A nanobody against a ribonuclease P protein component

Target, the ribonuclease P protein component of Candidatus Nealsonbacteria: MPKENRLSKEKDFERVFAGGKSFKEKKIVLKKAENNLDFSRFGFIVGKRVSLKAVERNRIKRKMRESAKTNNLKKGYDAVVIALPGIKEDEIENDMRMLFKKSRMFKNEENINSSN

Starting nanobody: QVQLVESGGGLVQSGDSLRLSCTASGRKVSFLAMGWYRQAPGKRRELVADITALGYTRYADSVKGRFTISRDNTKDTVYLQMNSLKPEDTAVYYCNAEALLSLEEYWGKGTQVTVSS

Co-folded model of the target and the binder:
Amino acid sequence: MPKENRLSKEKDFERVFAGGKSFKEKKIVLKKAENNLDFSRFGFIVGKRVSLKAVERNRIKRKMRESAKTNNLKKGYDAVVIALPGIKEDEIENDMRMLFKKSRMFKNEENINSSN
Amino acid sequence: QVQLVESGGGLVQSGDSLRLSCTASGRKVSFLAMGWYRQAPGKRRELVADITALGYTRYADSVKGRFTISRDNTKDTVYLQMNSLKPEDTAVYYCNAEALLSLEEYWGKGTQVTVSS
Repeated sequence: MPKENRLSKEKDFERVFAGGKSFKEKKIVLKKAENNLDFSRFGFIVGKRVSLKAVERNRIKRKMRESAKTNNLKKGYDAVVIALPGIKEDEIENDMRMLFKKSRMFKNEENINSSN
Repeated sequence: QVQLVESGGGLVQSGDSLRLSCTASGRKVSFLAMGWYRQAPGKRRELVADITALGYTRYADSVKGRFTISRDNTKDTVYLQMNSLKPEDTAVYYCNAEALLSLEEYWGKGTQVTVSS
């Protein structure tokens, strides 16, 4: 994921967390809010309640980040993606796809179909 | 930087109820995952219940259906309602918090709960 598409400042996370709209798929939650930029930014959170092992948390975070293919996603949003306890690593890619569908984060159907 | 203060412990009879409170200072509860652990004499500290910053809850199997965790973000407080108490619930109960981004962890000093048969 390009650096410009990464949400990193604490106050930006807090803004999305306090005012963003929430969506859930199994053990993954997405909150999103408009950002008034020409691109979207993503932050990924995997807490110790998901795993006490940093290696496992980092692997889960990487899988979530890799599933966020910004080419296919709308511009102008900040999103925070949070893993819940009981998340299944082999399901992350599909669950993230369904989560982006539920949250209307995919570009319109016309753009997707035209890439056929 | 975050202080956690527990209250509400005490001595009760089997079948009674207690409500524990944990108040945080130094950071708003809305950006903390919080929970309750307990440690009985001679035993390891174990998770009782926790609640994410988003309000999703988790319970140990031994307390499901009897204990309820909740949060009041306006008072920076998390509660543990303990119903149908058993002698096996006798322990020191500790509040725990985890900061959302840094994952820094905080512990309270604990409050004693004693359940007599």

The site combines a hydrophobic patch (target Phe13, Phe17, Val29, Ile45 and Ile82) with acidic Glu10 and Glu14 and a basic loop carrying Lys48 and Arg49. All three of the nanobody's binding loops, CDR1 to CDR3, reach it. Numbering is sequential along each chain.

The structures and outcomes described here are computed, not measured. Each trial is compared with the working design, the best so far, and its mutations are kept only where stated. Mutated residues belong to the nanobody, and the partners they touch to the target.

1. In CDR3, asparagine 96 goes to glutamine and glutamate 98 to tyrosine. Asn96 hydrogen-bonds to Arg49; Glu98 lies against Gly47 and Lys48, bonding to the lysine's backbone. The pair is expected to reduce affinity. Tyr98 keeps that bond, but Gln96 finds no stable partner. A longer amide and one less negative charge may suit the basic loop poorly.

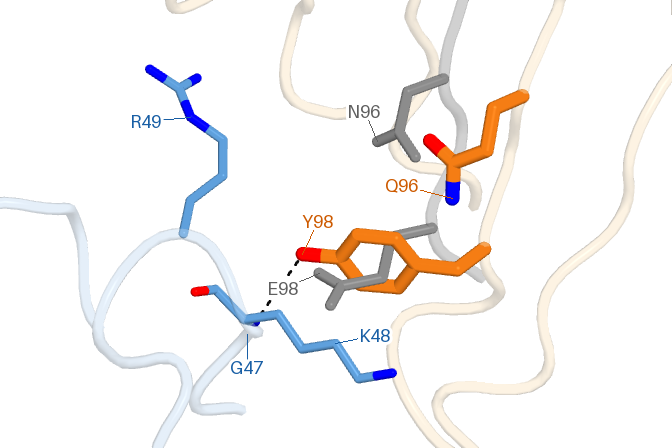
Glutamate 98 to tyrosine and asparagine 96 to glutamine by target Gly47, Lys48 and Arg49, with old side chains gray, new ones orange and target residues blue. Each close-up shows one of several predicted models, with close polar atoms joined by dashes; the discussion ignores those that don't recur across predictions.

2. In CDR2, alanine 53, which touches Phe17, goes to isoleucine, and tyrosine 56, which meets Lys24, Val29 and Leu84, to arginine. A large reduction in affinity is expected. The complex cannot be modelled reliably, so crowding at 53 and repulsion between Arg56 and target Lys24 remain conjectures.

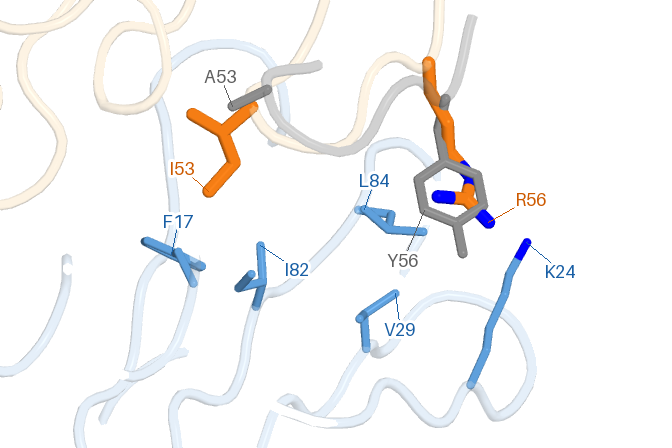
Tyrosine 56 to arginine and alanine 53 to isoleucine near target Phe17, Lys24 and Val29.

3. This trial changes phenylalanine 31 to lysine in CDR1 and leucine 103 to asparagine in CDR3. Phe31 rests on Glu14 and Phe17; Leu103 touches Gly47 and Arg57 and makes a backbone hydrogen bond to Lys48. Expected affinity hardly moves. The backbone bond survives, and a salt bridge from Lys31 to Glu14 may offset the lost packing.

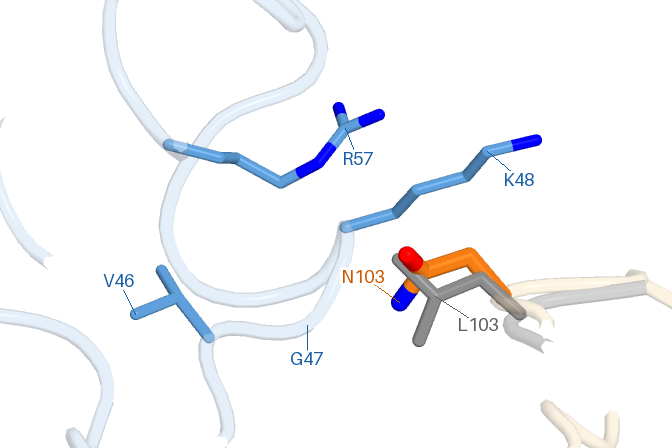
Leucine 103 to asparagine beside target Gly47, Lys48 and Arg57.

4. Two CDR2 mutations take threonine 52 to methionine and glycine 55 to glutamate. Thr52 grazes Leu84, and Gly55 has no stable partner. They are expected to enhance affinity greatly, and both enter the working design. Met52 packs against Arg49 and Pro85, while Glu55 makes no lasting contact. The longer nonpolar side chain at 52 probably fills space that threonine leaves open.

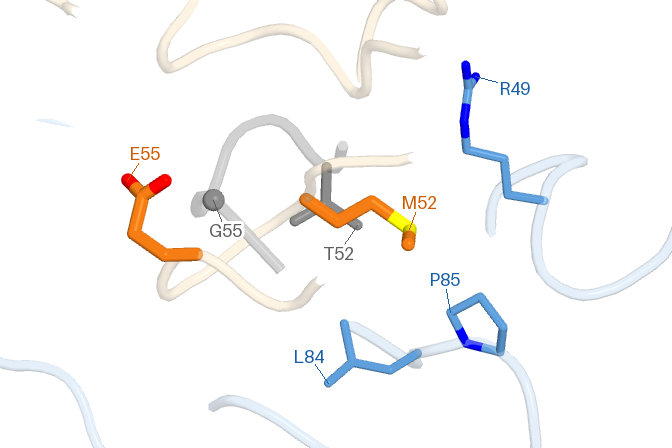
Threonine 52 to methionine and glycine 55 to glutamate, with target Arg49, Leu84 and Pro85.

5. Aspartate 50, salt-bridged to Arg49, goes to serine, and leucine 54, lying on Ser22 and Val29, to alanine. Shortening both is expected to reduce affinity. Ser50 only brushes Arg49, and Ala54 retains just Val29. Nanobody Glu98 now pairs with Arg49, apparently without making up the losses.

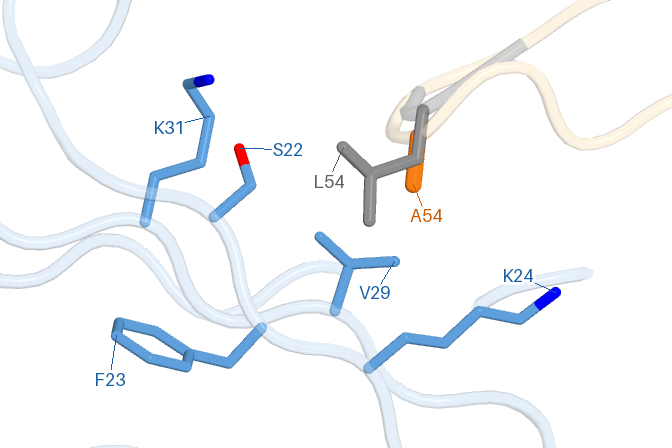
Leucine 54 to alanine near target Ser22, Lys24 and Val29.

6. In CDR1, serine 30 goes to alanine and alanine 33 to valine. The serine skims Phe17, and the alanine touches Arg49. No real change in affinity is expected. Contacts stay the same, suggesting that both positions tolerate small nonpolar substitutions.

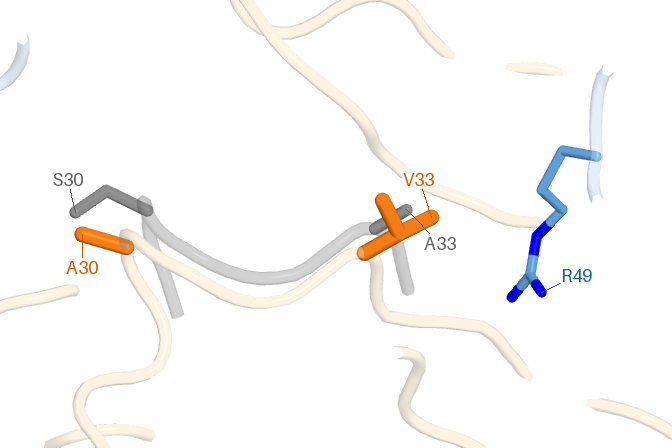
Alanine 33 to valine and serine 30 to alanine, with target Arg49.

7. Serine 30, at the edge of Phe17, goes to arginine, and methionine 52, against Arg49 and Pro85, to leucine. Affinity is expected to hold steady. Arg30 remains peripheral and Leu52 keeps both partners, so nonpolar bulk seems to matter more at 52 than methionine itself.

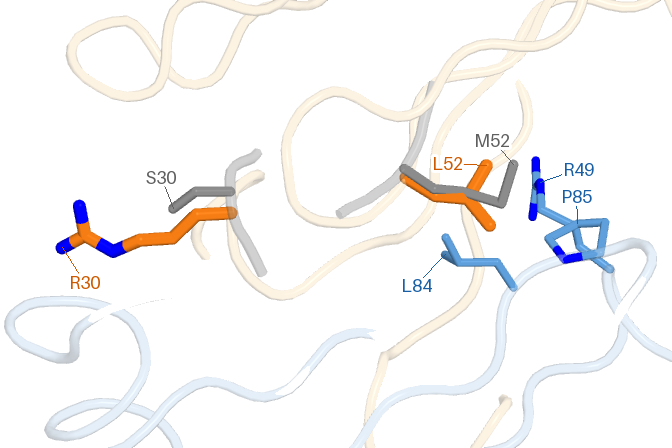
Methionine 52 to leucine and serine 30 to arginine, with target Arg49, Leu84 and Pro85.

8. Serine 30 to arginine is now paired with glutamate 55 to glycine; neither old residue has a firm contact. The expected affinity is about the same. Arg30 reaches Ala18, and Gly55 touches nothing consistently. Glu55 appears dispensable here, which points to Met52 as the main contributor in trial 4.

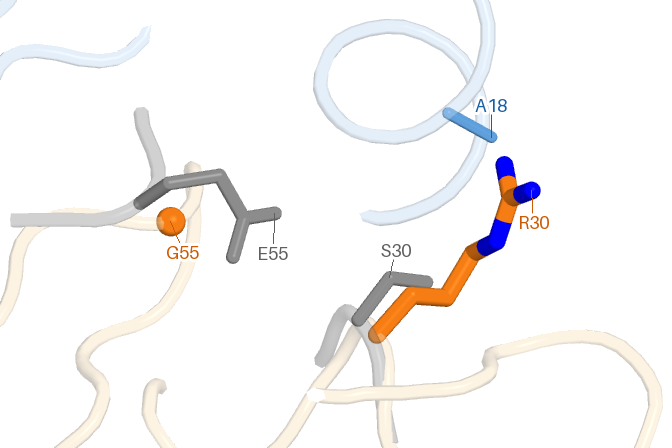
Serine 30 to arginine and glutamate 55 to glycine, with target Ala18.

9. Alanine 33, against Arg49, goes to aspartate, and leucine 101, on Glu10, Phe13 and Ile45, to tryptophan. This is expected to enhance affinity, and both mutations join the working design. Trp101 keeps leucine's partners and extends over Leu7, Ser8 and Lys9, while Asp33 adds a backbone hydrogen bond to Arg49. The broad indole ring plausibly buries more surface, though either mutation could contribute.

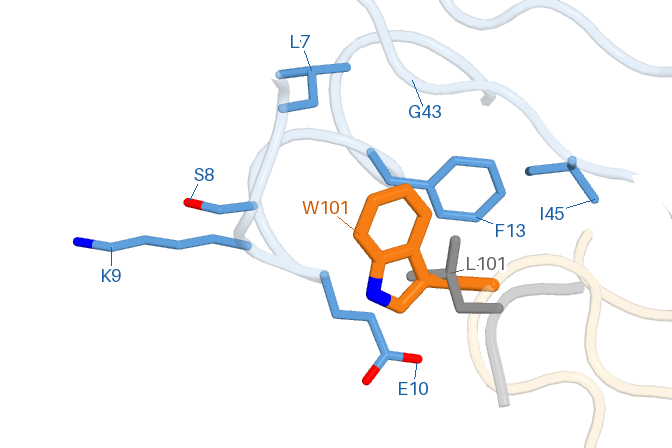
Leucine 101 to tryptophan among target Leu7, Ser8, Lys9, Glu10, Phe13 and Ile45.

10. The mutations are leucine 54 to phenylalanine and tryptophan 101 to tyrosine. Leu54 meets Ser22 and Val29; Trp101 covers Leu7 through Glu10, Phe13 and Ile45. Affinity is expected to fall. Phe54 reaches Phe17, Lys31 and Ile82, but Tyr101 packs only against Glu10 and Phe13. Its hydrogen bond to the Ser8 backbone may be a poor exchange for tryptophan's coverage.

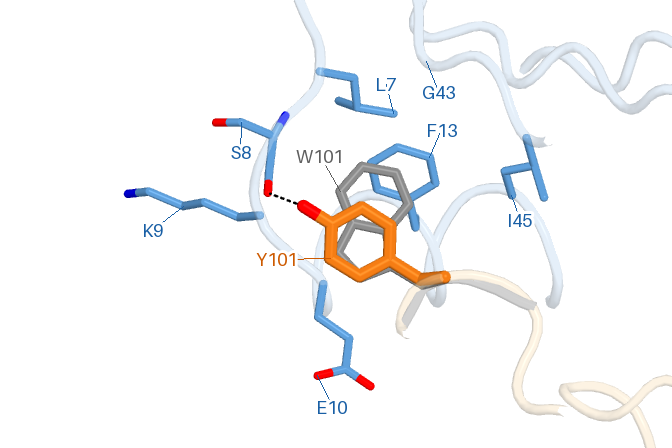
Tryptophan 101 to tyrosine by target Ser8, Glu10, Phe13 and Ile45.

11. Phenylalanine 31, on Glu14, Phe17 and Ala18, goes to aspartate, alongside leucine 54 to phenylalanine at Ser22 and Val29. A reduction in affinity is expected. Asp31 sits close to Glu14, where lysine was tolerated, so charge repulsion is a likely cause. Phe54 adds Phe23 and Lys24 as partners, but its own effect is unresolved.

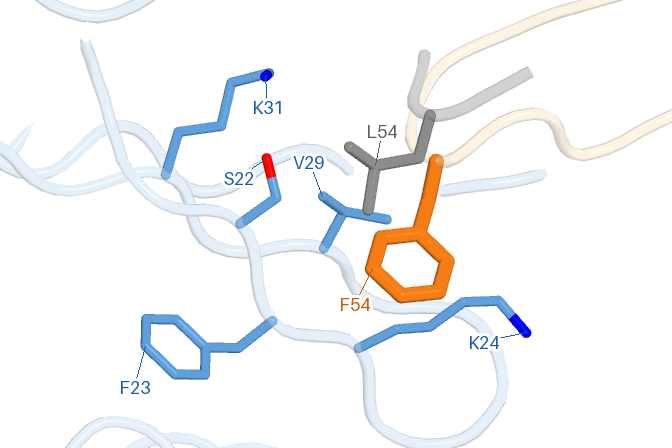
Leucine 54 to phenylalanine beside target Ser22, Phe23, Lys24 and Val29.

12. Methionine 34, which just reaches Arg49, goes to glutamine, and aspartate 50, that arginine's charge partner, to tryptophan. These mutations are expected to reduce affinity. Gln34 stays marginal; Trp50 packs against Arg49 and Pro85 but cannot form the salt bridge. Together with trial 5, this suggests that charge matters more than size at 50.

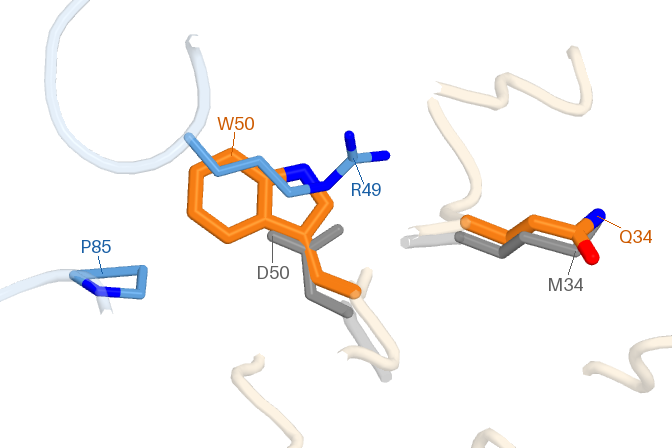
Aspartate 50 to tryptophan and methionine 34 to glutamine near target Arg49 and Pro85.

13. Methionine 52 goes to isoleucine, as does tryptophan 101. The former lies on Arg49 and Pro85, the latter across Leu7 through Glu10, Phe13 and Ile45. Expected affinity drops. Ile52 keeps both partners, whereas Ile101 touches only Glu10, Phe13 and Phe17, again implicating the loss of the large ring.

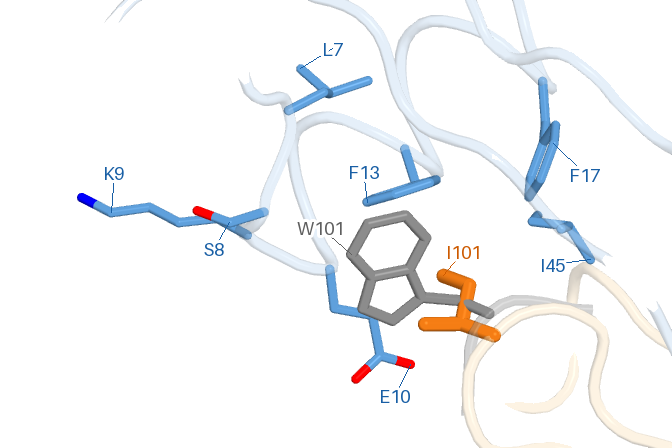
Tryptophan 101 to isoleucine with target Leu7 through Glu10, Phe13, Phe17 and Ile45.

14. Aspartate 33 to alanine accompanies methionine 52 to isoleucine. Asp33 touches Arg49 and makes a backbone bond to it; Met52 meets Arg49 and Pro85. An enhancement in affinity is expected, and the working design takes both. Ala33 loses the bond, but Ile52 adds Leu84. CDR1 contacts rearrange: nanobody Ser30 and Leu32 gain target Glu14 and Ile45, while nanobody Arg27 and Phe31 lose partners. Improved packing may be responsible, though the credit cannot be divided.

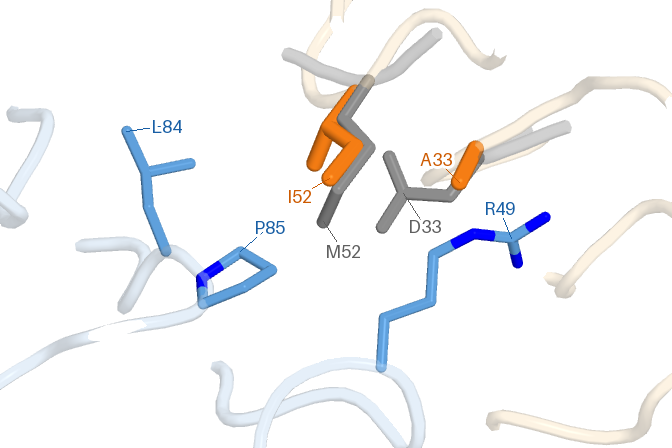
Methionine 52 to isoleucine and aspartate 33 to alanine by target Arg49, Leu84 and Pro85.

15. Alanine 33, against Arg49, goes to glutamate, and leucine 103, which touches Gly47 and bonds to Lys48, to histidine. The combination is expected to reduce affinity. His103 keeps only the backbone bond, and Glu33 skims Phe17 and Arg49 without forming a salt bridge. Nanobody Leu32 and Ile52 each lose a contact, so glutamate may be too long here.

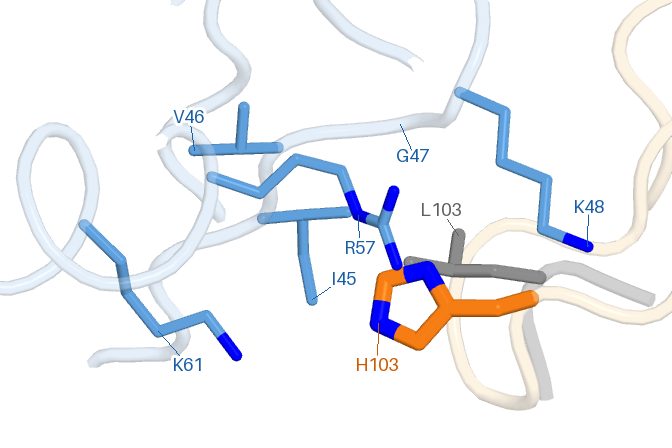
Leucine 103 to histidine near target Gly47, Lys48 and Arg57.

16. Tyrosine 56, on Lys24 and Val29, goes to glutamate, and leucine 100, amid Phe13, Glu14, Phe17 and Ile45, to tryptophan. Affinity is expected to fall sharply. Glu56 forms salt bridges with Lys24 and Lys27, but the nanobody shifts and Trp100 touches only Phe17 and Ile82. The indole may not fit leucine's space, and losing the tyrosine ring may also be costly.

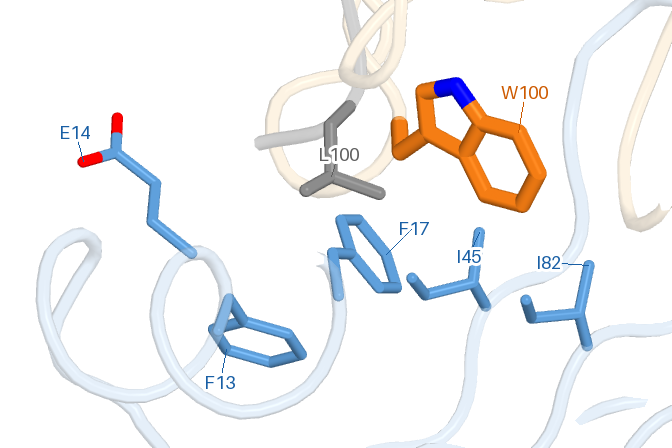
Leucine 100 to tryptophan among target Phe13, Glu14, Phe17, Ile45 and Ile82.

17. Arginine 58 goes to lysine and leucine 100 to asparagine. Arg58 rests on Pro85, near the like charge of Arg49; Leu100 meets Phe13, Glu14, Phe17 and Ile45. Lower affinity is expected. Lys58 scarcely reaches Pro85, and Asn100 keeps only the two phenylalanines. A polar amide is probably ill suited to this hydrophobic patch.

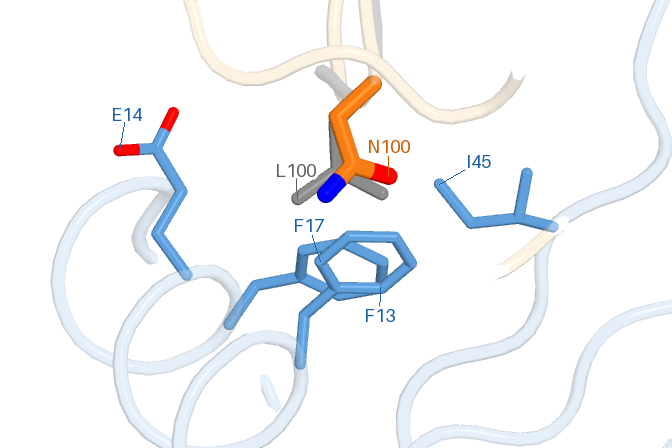
Leucine 100 to asparagine beside target Phe13, Glu14, Phe17 and Ile45.

18. Alanine 53 and glutamate 55 each go to tyrosine. Ala53 lightly touches Phe17, Lys31 and Ile82; Glu55 by now hydrogen-bonds to Ser22 and forms a salt bridge with Lys31. The pair is expected to reduce affinity. Tyr53 packs against Phe17, Ile82 and Leu84, and Tyr55 against Ser22, Lys24 and Val29. The salt bridge disappears and nanobody Ser30, Leu32 and Leu54 lose contacts, so the rings may disturb more than they add.

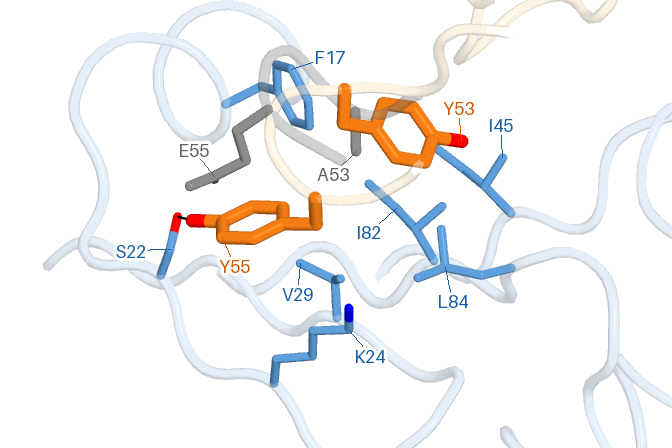
Glutamate 55 to tyrosine and alanine 53 to tyrosine near target Phe17, Ser22, Lys24 and Ile82.

The best design comes from trial 14 and carries threonine 52 to isoleucine, glycine 55 to glutamate and leucine 101 to tryptophan. Its interface is modelled with confidence, and its expected affinity is far above that of the start.

Final nanobody: QVQLVESGGGLVQSGDSLRLSCTASGRKVSFLAMGWYRQAPGKRRELVADIIALEYTRYADSVKGRFTISRDNTKDTVYLQMNSLKPEDTAVYYCNAEALWSLEEYWGKGTQVTVSS

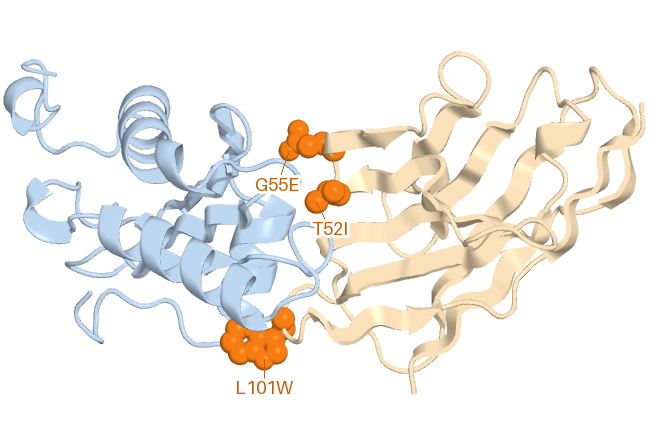
The whole final complex, with the target pale blue, the nanobody pale orange and side chains that differ from the start as orange spheres.

Against this target, the predictions favor nonpolar side chains matched to the available space: tryptophan at 101 over target Lys9, Glu10 and Phe13, leucine at 100 on the hydrophobic patch, and isoleucine or a similar residue at 52 against target Arg49, Leu84 and Pro85. They favor keeping Leu54 and Tyr56, and meeting the target's basic loop with Asp50, Asn96, Glu98 and a backbone bond from position 103. Position 30 is permissive. Although the mutations all come in pairs, the predictions argue against bulk at 53, glutamate at 33, an acid at 31, a charge at 56, an oversized or polar residue at 100 and a smaller one at 101.